The starting design is a 63-residue minibinder with three helices, modelled against a bacterial cupin type-2 domain-containing protein.

Target sequence: MAQDRFVVRSGEAEQDSTRFSHPWNPRSELYGTRLSSLVGFSRVGVSRVRVPPGKESFAYHSHYREEEWIYVLSGRGVAEIGDEEVEVGAGDFLGFAAPQVAHHLRNPSDAEDLVYLVGGEALDVDVADFPRLGKRMVRHGQEVEIYDVSDAKEFGPLDG

Starting binder sequence: RKYANQLDFLYGPGPSFYEVIKQRADDPAGVERSVRQLAAFYGDEAKAREIVEEVVEEIRARR

Computed backbone of the complex, before any changes:
């Protein structure tokens, strides 16, 4: 398949936003456009995202394999990284090397949008943890499975 | 693409659940698997079915 589109103009990127809310976080609300899909990427995702005042981007999580980055275009954010909070603003870069420290981005402003690019790998196998929820997501091929981490057992003899 | 961007953020910035549905669009068992996967995530099978079926319809209409 030959690529036939290389450029997404800012007008389209800003007008092609669709609302997303992570179902495990009621404060999650963003409007985003996956720019990578418009130019045909399959191994890397890149999106322009807008988080309205007082809202959150996603959920507090970490990936074992898929590295992730954020570049802030405008506004202010609070990045939860492990147990710490770090303020970020326009021009700042956040990178989460695998295996990731758990993280989440929030818009603390009463009045301004938080706008950023976010990107990440699309690997054939990955594990994502949601530590505050005790959930583990395993994605392999076309399958996605959600586990309660509390059901995990240490490697050892099976009973029976 | 009514739900495409919504589904594309579900697994984070890299992977695309829309692409998974697209690859399964001609496989009824695969479509049902996509409904179950989305329902497990949202906790609402009826909503998940609506979303997946609309995506499948969009994909077929573009052929």
């Amino acid at each position: 398949m030959a690529q036939d589109r290389f450029v997404v103009r800012s007008g389209e990127a800003e007008q092609d936003s669709t609302r997303f809310s992570h179902p495990w976080n009621p404060r999650s609300e963003l409007y985003g456009t996956r720019l990578s899909s418009l130019v045909g990427f399959s191994r890397v995702g890149v999106s322009r995202v807008r988080v309205p005042p007082g809202k959150e981007s996603f959920a507090y999580h970490s990936h074992y394999r898929e590295e992730e980055w954020i570049y802030v275009l405008s506004g202010r954010g609070v990045a939860e990284i492990g147990d710490e909070e770090v303020e970020v603003g326009a021009g700042d870069f956040l990178g989460f090397a695998a295996p990731q420290v758990a993280h989440h981005l929030r818009n603390p402003s009463d009045a301004e949008d938080l706008v950023y690019l976010v990107g990440g790998e699309a690997l054939d196998v990955d594990v994502a943890d949601f530590p505050r929820l005790g959930k583990r997501m395993v994605r392999h091929g076309q399958e996605v499975e959600i586990y309660d981490v509390s059901d995990a057992k240490e490697f050892g003899p099976l009973d029976g | 693409r009514k739900y495409a961007n919504q589904l594309d953020f579900l697994y984070g910035p890299g992977p695309s659940f829309y692409e998974v549905i697209k690859q399964r669009a001609d496989d009824p068992a695969g479509v049902e698997r996509s409904v179950r996967q989305l329902a497990a995530f949202y906790g609402d099978e009826a909503k998940a079915r609506e979303i997946v079926e609309e995506v499948v319809e969009e994909i077929r209409a573009r052929r």

All structures and outcomes described here come from computation, and none has been measured in an experiment.

The binder's first helix lies against the target's strands, with Phe9 resting among target Phe20, Leu30, Gly32, Ser47 and Val49. The following loop, from Gly12 to Pro15, hydrogen-bonds through its backbone to target Arg34. The second helix meets target Gln142, while the third reaches Glu143 and sets binder Phe41 against target His22, Pro23, Trp24 and Met137. Each round is compared with the parent sequence, the best design up to that point.

Round 1 combines F9W and F41K, and the pair is predicted to weaken binding greatly. Both binder phenylalanines lie on largely nonpolar surfaces, and the variant cannot be placed reliably. Tryptophan may be too bulky in the first helix, or lysine's charge may be unwelcome in the third; the effects cannot be separated.

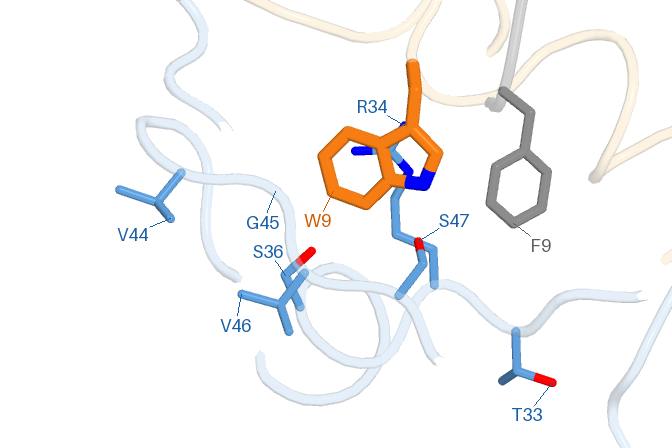
F9W overlaid on the earlier pose near target Arg34, Val46 and Ser47, with the old side chain gray, the new one orange and target residues blue. Each close-up shows one of several predicted models, with close polar atoms joined by dashes; a bond that most other predictions lack is treated as absent in the text.

With Y11P in round 2, the modelled interaction gets much weaker. Binder Tyr11 lies against target Arg139 and Val144, whereas the proline variant has no dependable pose. Proline removes the aromatic ring and restricts the backbone, and either change could unsettle the loop.

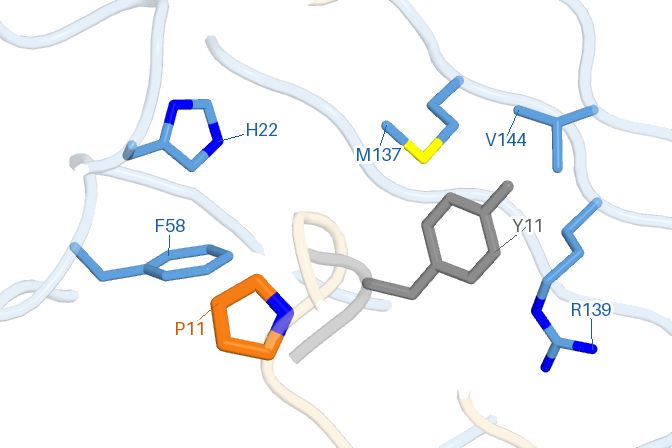
Y11P overlaid on the earlier pose, with target Met137, Arg139 and Val144.

Round 3 pairs Q6D with L10A, which is computed to be strongly unfavorable. In the parent sequence, Gln6 touches target Phe20 and Leu10 touches target Pro23. No clear binding mode remains, perhaps because the shorter side chains together leave these rings poorly covered.

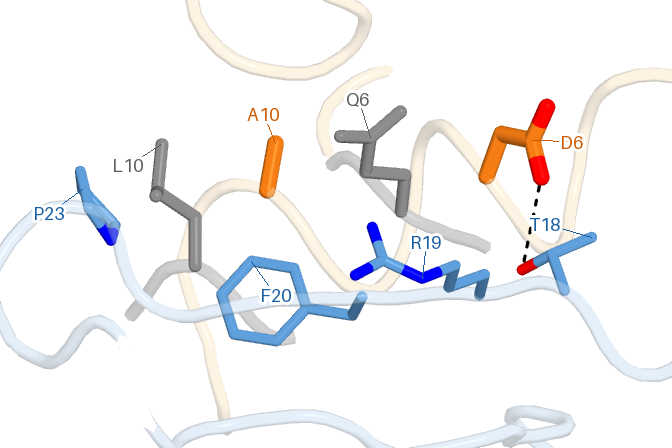
Q6D and L10A, with target Thr18, Arg19, Phe20 and Pro23.

The L10E variant of round 4 is predicted to bind far more weakly. Leucine's contact with target Pro23 gives way to an uncertain placement of the whole binder. A carboxylate is costly to bury and probably a poor partner for the nonpolar proline ring.

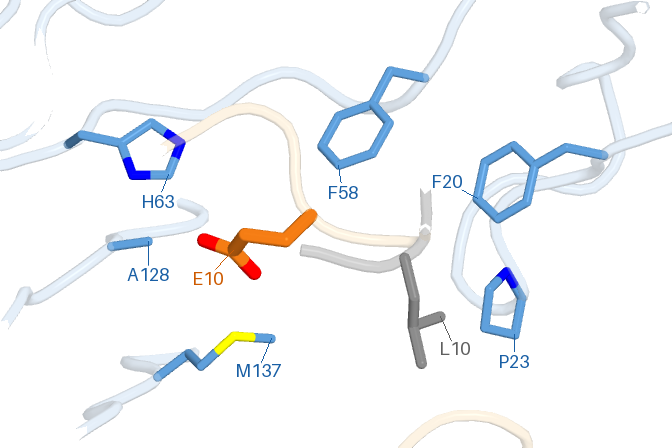
L10E overlaid on the earlier pose, with target Phe20, Pro23 and Phe58.

Round 5 introduces N5T and P13A, which together are predicted to strengthen binding. Binder Asn5 contacts only target Thr18; Thr5 keeps a hydrogen bond there, adds bonds to the backbone of Thr18 and Gly32, and touches Arg19. Binder Ala13 gives up proline's contacts with target Val118 and Gly120 but retains Arg34, Glu68 and Gly119. Better anchoring of the first helix may explain the gain, although neither replacement is tested alone. Both enter the parent sequence.

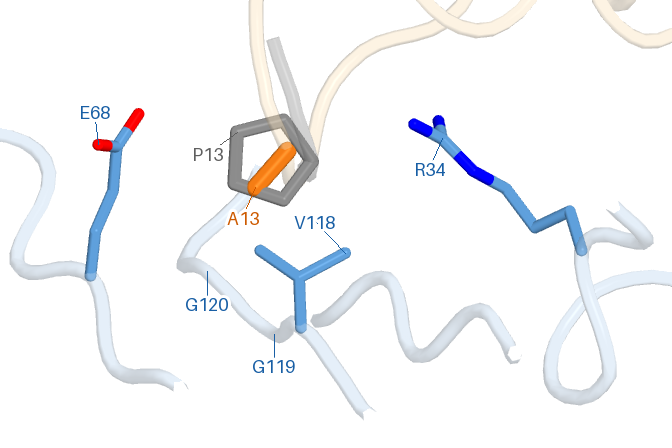
P13A, with target Arg34, Glu68, Val118, Gly119 and Gly120.

In round 6, F9Y with Y11F leaves predicted binding essentially unchanged. Binder Tyr9 hydrogen-bonds to target Ser47 and reaches Phe58, but lacks phenylalanine's contacts with Val49 and Val118. Binder Phe11 adds target Met137, while Thr5 loses its backbone bonds with target Thr18. Gains and losses appear to cancel, and the pair is not kept.

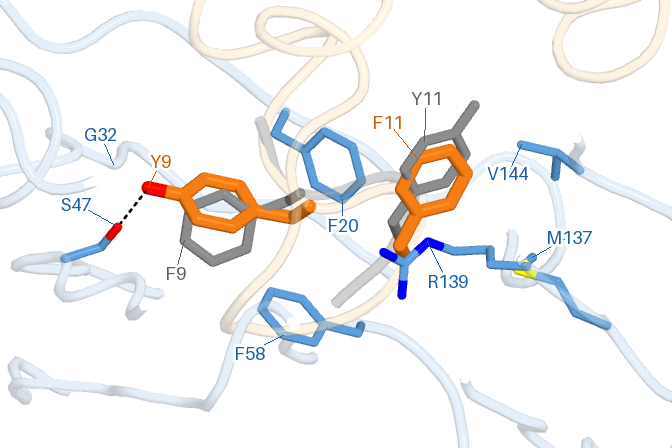
F9Y and Y11F, with target Phe20, Ser47, Phe58, Met137 and Arg139.

Round 7 makes Y11F alone, and the modelled interaction gets stronger. Binder Phe11 preserves the contacts with target Arg139 and Val144 and adds Met137. Without the hydroxyl, the ring probably fits this nonpolar patch better. The comparison also suggests that Tyr9 offsets this benefit in round 6. Phe11 is carried forward.

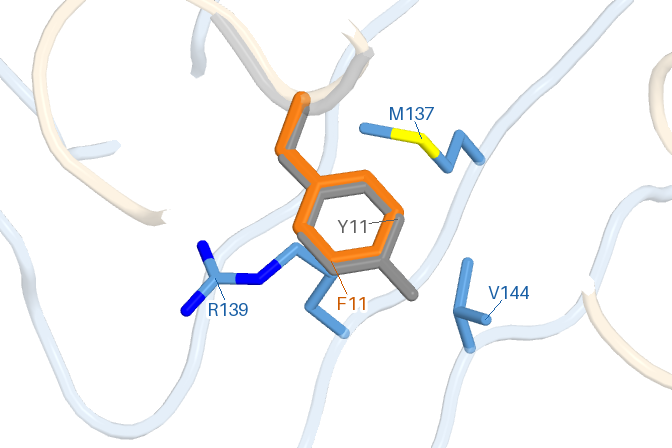
Y11F, with target Met137, Arg139 and Val144.

F41L, in round 8, is computed to be roughly neutral. Binder Phe41 now spans target Pro23, Trp24, Met137, Val144 and Ile146, with a backbone hydrogen bond to Trp24, whereas leucine reaches only Pro23. The contacts do not explain why so much can be given up at no evident cost. Phe41 stays.

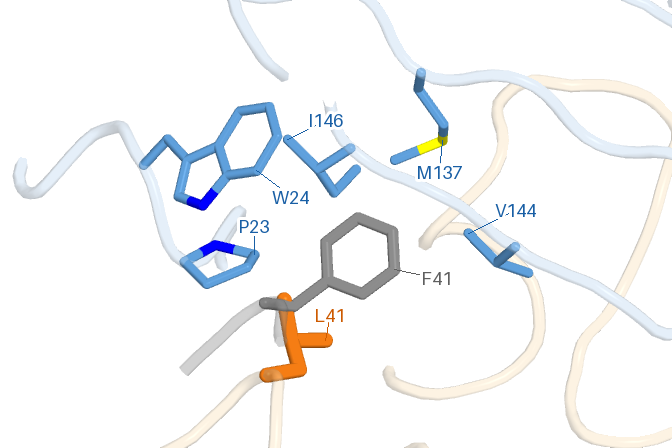
F41L, with target Pro23, Trp24, Met137, Val144 and Ile146.

Round 9 tests F9N, which is predicted to weaken binding sharply. Binder Asn9 still touches target Phe20 but loses Leu30, Ser47, Val49 and Val118. A small polar amide probably leaves unfilled a hydrophobic pocket that either phenylalanine or tyrosine can occupy.

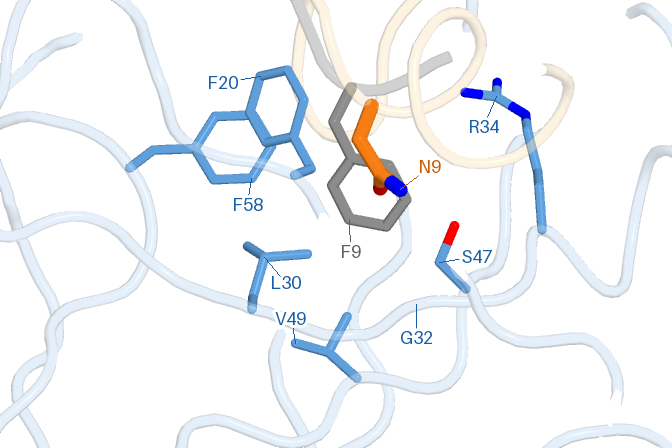
F9N, with target Phe20, Leu30, Ser47 and Val49.

The S16A variant in round 10 is predicted to bind more weakly. Both serine and alanine only graze target Arg34, yet binder Gly12 loses its backbone bond to that arginine and Val20 loses contact with target Gln142. The effect seems indirect, with serine perhaps helping to hold the loop's shape.

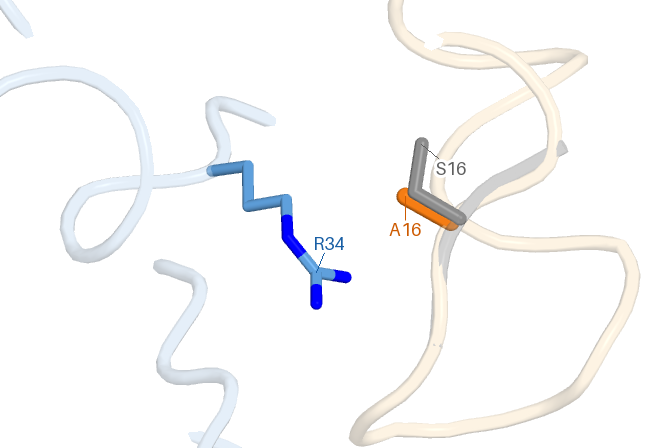
S16A, with target Arg34.

In round 11, G14W is computed to be unfavorable. Binder Gly14 bonds through its backbone to target Arg34; tryptophan instead bonds to the backbone of target Gln142 and rests on Val144. The binder shifts, and its Thr5 loses its hydrogen bonds to target Thr18. Making room for the large ring apparently costs more than the new contacts return.

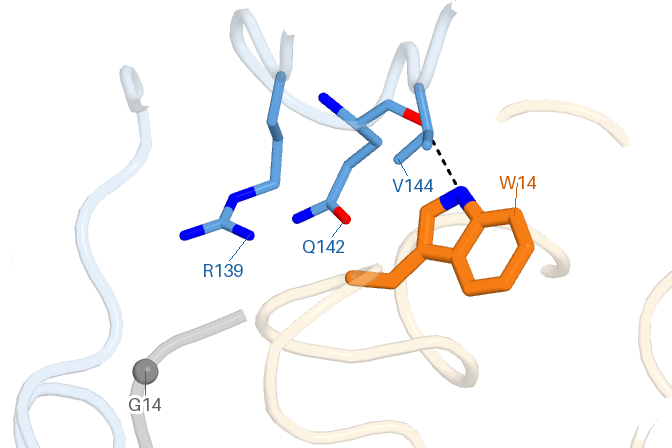
G14W, with the old binder overlaid on the new pose near target Arg139, Gln142 and Val144.

R33A in round 12 is predicted to strengthen binding. Binder Arg33 forms a salt bridge with target Glu143, while alanine makes no lasting contact, and binder Gln37 also loses its bond to the backbone of target Gln142. These losses do not account for the gain, though an exposed salt bridge often contributes little and alanine suits a helix. Ala33 joins the parent sequence.

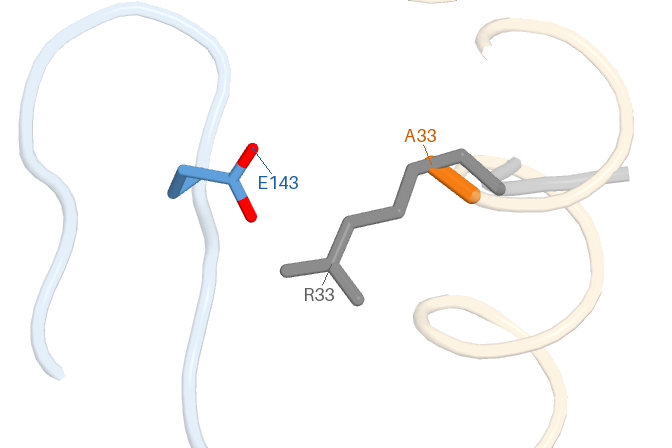
R33A, with target Glu143.

Round 13 combines A40L and F41L, and the modelled interaction gets weaker. Binder Ala40 lightly brushes target Trp24 and Ile146, but Leu40 finds no stable partner, and Leu41 retains only target Pro23 and Trp24. Since F41L is about neutral in an earlier parent sequence, the cost may come from Leu40 or from the combination.

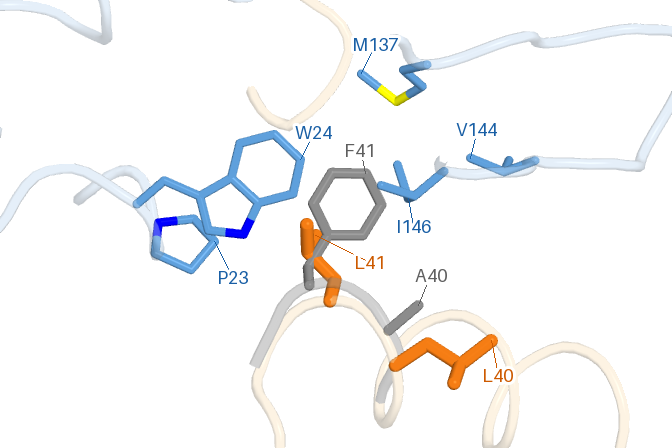
A40L and F41L, with target Pro23, Trp24, Met137, Val144 and Ile146.

Q6N and F41Y, made together in round 14, are predicted to weaken binding substantially. Binder Asn6 still touches target Phe20 but lacks glutamine's hydrogen bond to the backbone of Ser21. Binder Tyr41 gains a bond to target His22 while losing Met137 and Val144, and Pro15 no longer bonds to target Arg34. The shorter amide, the added hydroxyl or both could be responsible.

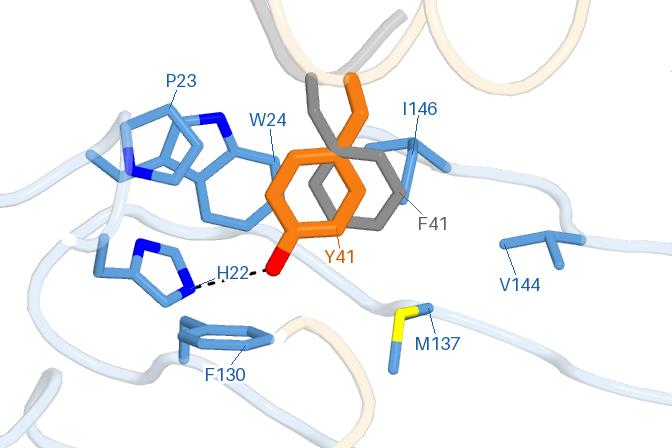
F41Y, with target His22, Pro23, Trp24, Met137 and Val144.

Round 15 pairs D8N with R24A, and the variant is predicted to bind much more weakly. In the parent sequence, Asp8 lies against target Arg34 and bonds to it through the backbone, and Arg24 bonds to the backbone of target Gln142. The variant has no trustworthy pose. Losing a negative charge beside Arg34 is one plausible cause, and losing the second helix's arginine is another.

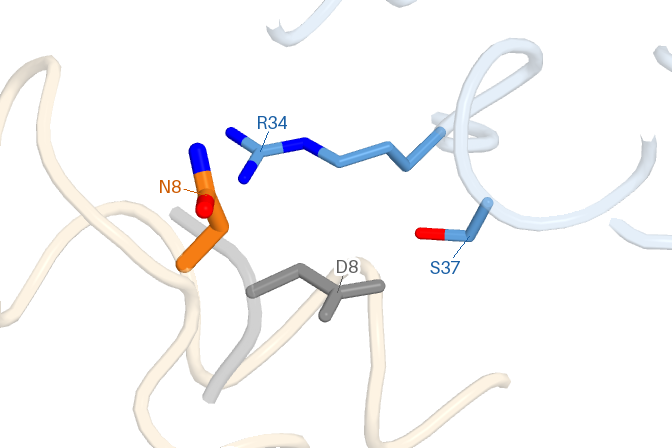
D8N overlaid on the earlier pose, with target Arg34 and Ser37.

In round 16, L10K with F41L is computed to be highly unfavorable. Both original side chains touch target Pro23, and without them the binder's position is unresolved. Lysine is the likelier cause, given the earlier tolerance of Leu41 and the response to a charge at position 10 in round 4, but it is not tested alone.

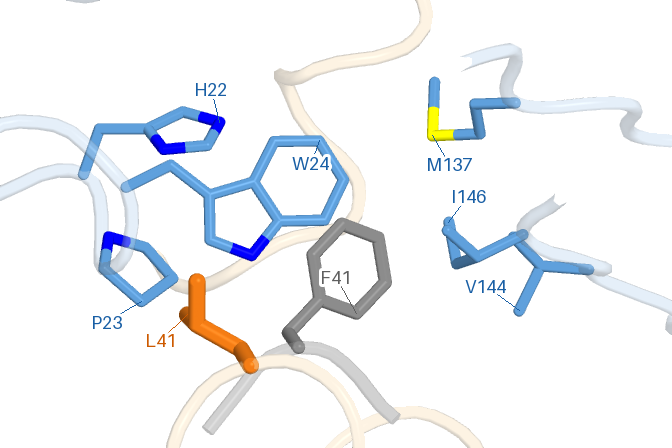
F41L overlaid on the earlier pose, with target Pro23, Trp24 and Met137.

With L10T in round 17, the modelled interaction again gets far weaker. Binder Leu10 rests on target Pro23, but the threonine variant settles into no reliable pose. Threonine is uncharged, so charge alone cannot explain this position's sensitivity; leucine's length and nonpolar surface both seem to matter.

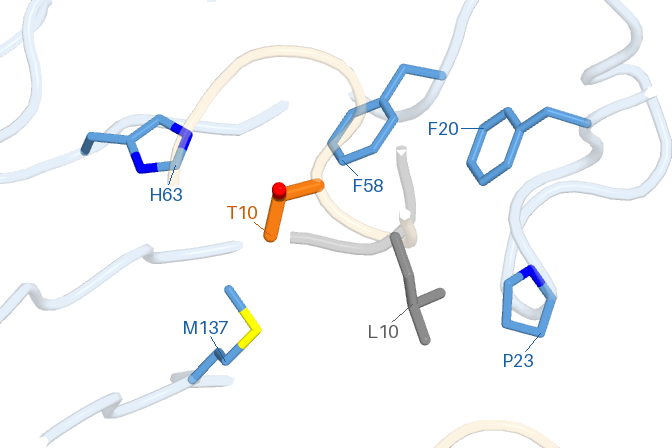
L10T overlaid on the earlier pose, with target Phe20, Pro23 and Phe58.

Round 18 tests Q6W, which is predicted to weaken binding considerably. Binder Trp6 touches target Phe20 but does not reproduce glutamine's bond to the Ser21 backbone. Binder Thr5 and Ala13 also lose bonds to target Thr18 and Glu68, respectively, suggesting that the bulky ring disturbs how the helix and loop are seated.

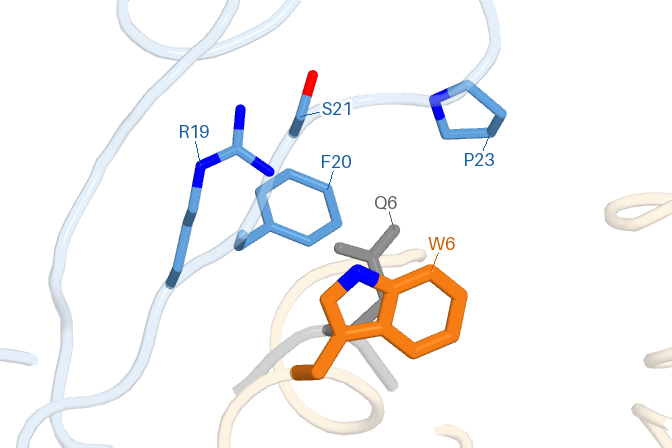
Q6W, with target Arg19, Phe20, Ser21 and Pro23.

The best design overall is that of round 12, carrying N5T, P13A, Y11F and R33A. It is predicted to bind far more tightly than the starting design, and its interface is modelled with confidence.

Final binder sequence: RKYATQLDFLFGAGPSFYEVIKQRADDPAGVEASVRQLAAFYGDEAKAREIVEEVVEEIRARR

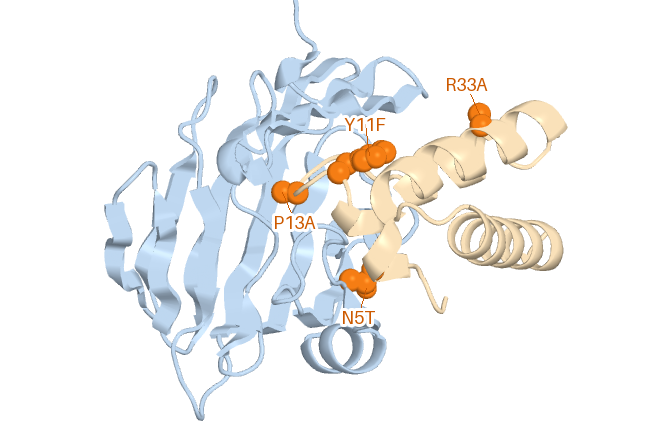
The whole final complex, with the target pale blue, the binder pale orange and the side chains that differ from the start as orange spheres.

Against this target, the predictions favor a hydrophobic center on the binder's first helix and loop: an aromatic ring at position 9 for target Phe20, Leu30 and Val49, leucine at 10 for Pro23, and phenylalanine at 11 for Met137, Arg139 and Val144. Around it, they favor binder Gln6, which reaches the target's Ser21 backbone, and Thr5 beside target Thr18, supported only in combination with Ala13. The binder's loop should keep Gly14 and Ser16 so that its backbone can engage target Arg34. Binder Asp8 and Arg24 are worth retaining, although they are tested only as a pair.

On the binder's third helix, alanine is preferred at 33 over the salt-bridging arginine, and position 41 accepts phenylalanine or, as a single change, leucine. The predictions argue against a small polar residue at 9, charged or shorter side chains at 10, proline at 11, and tryptophan at 6 or 14.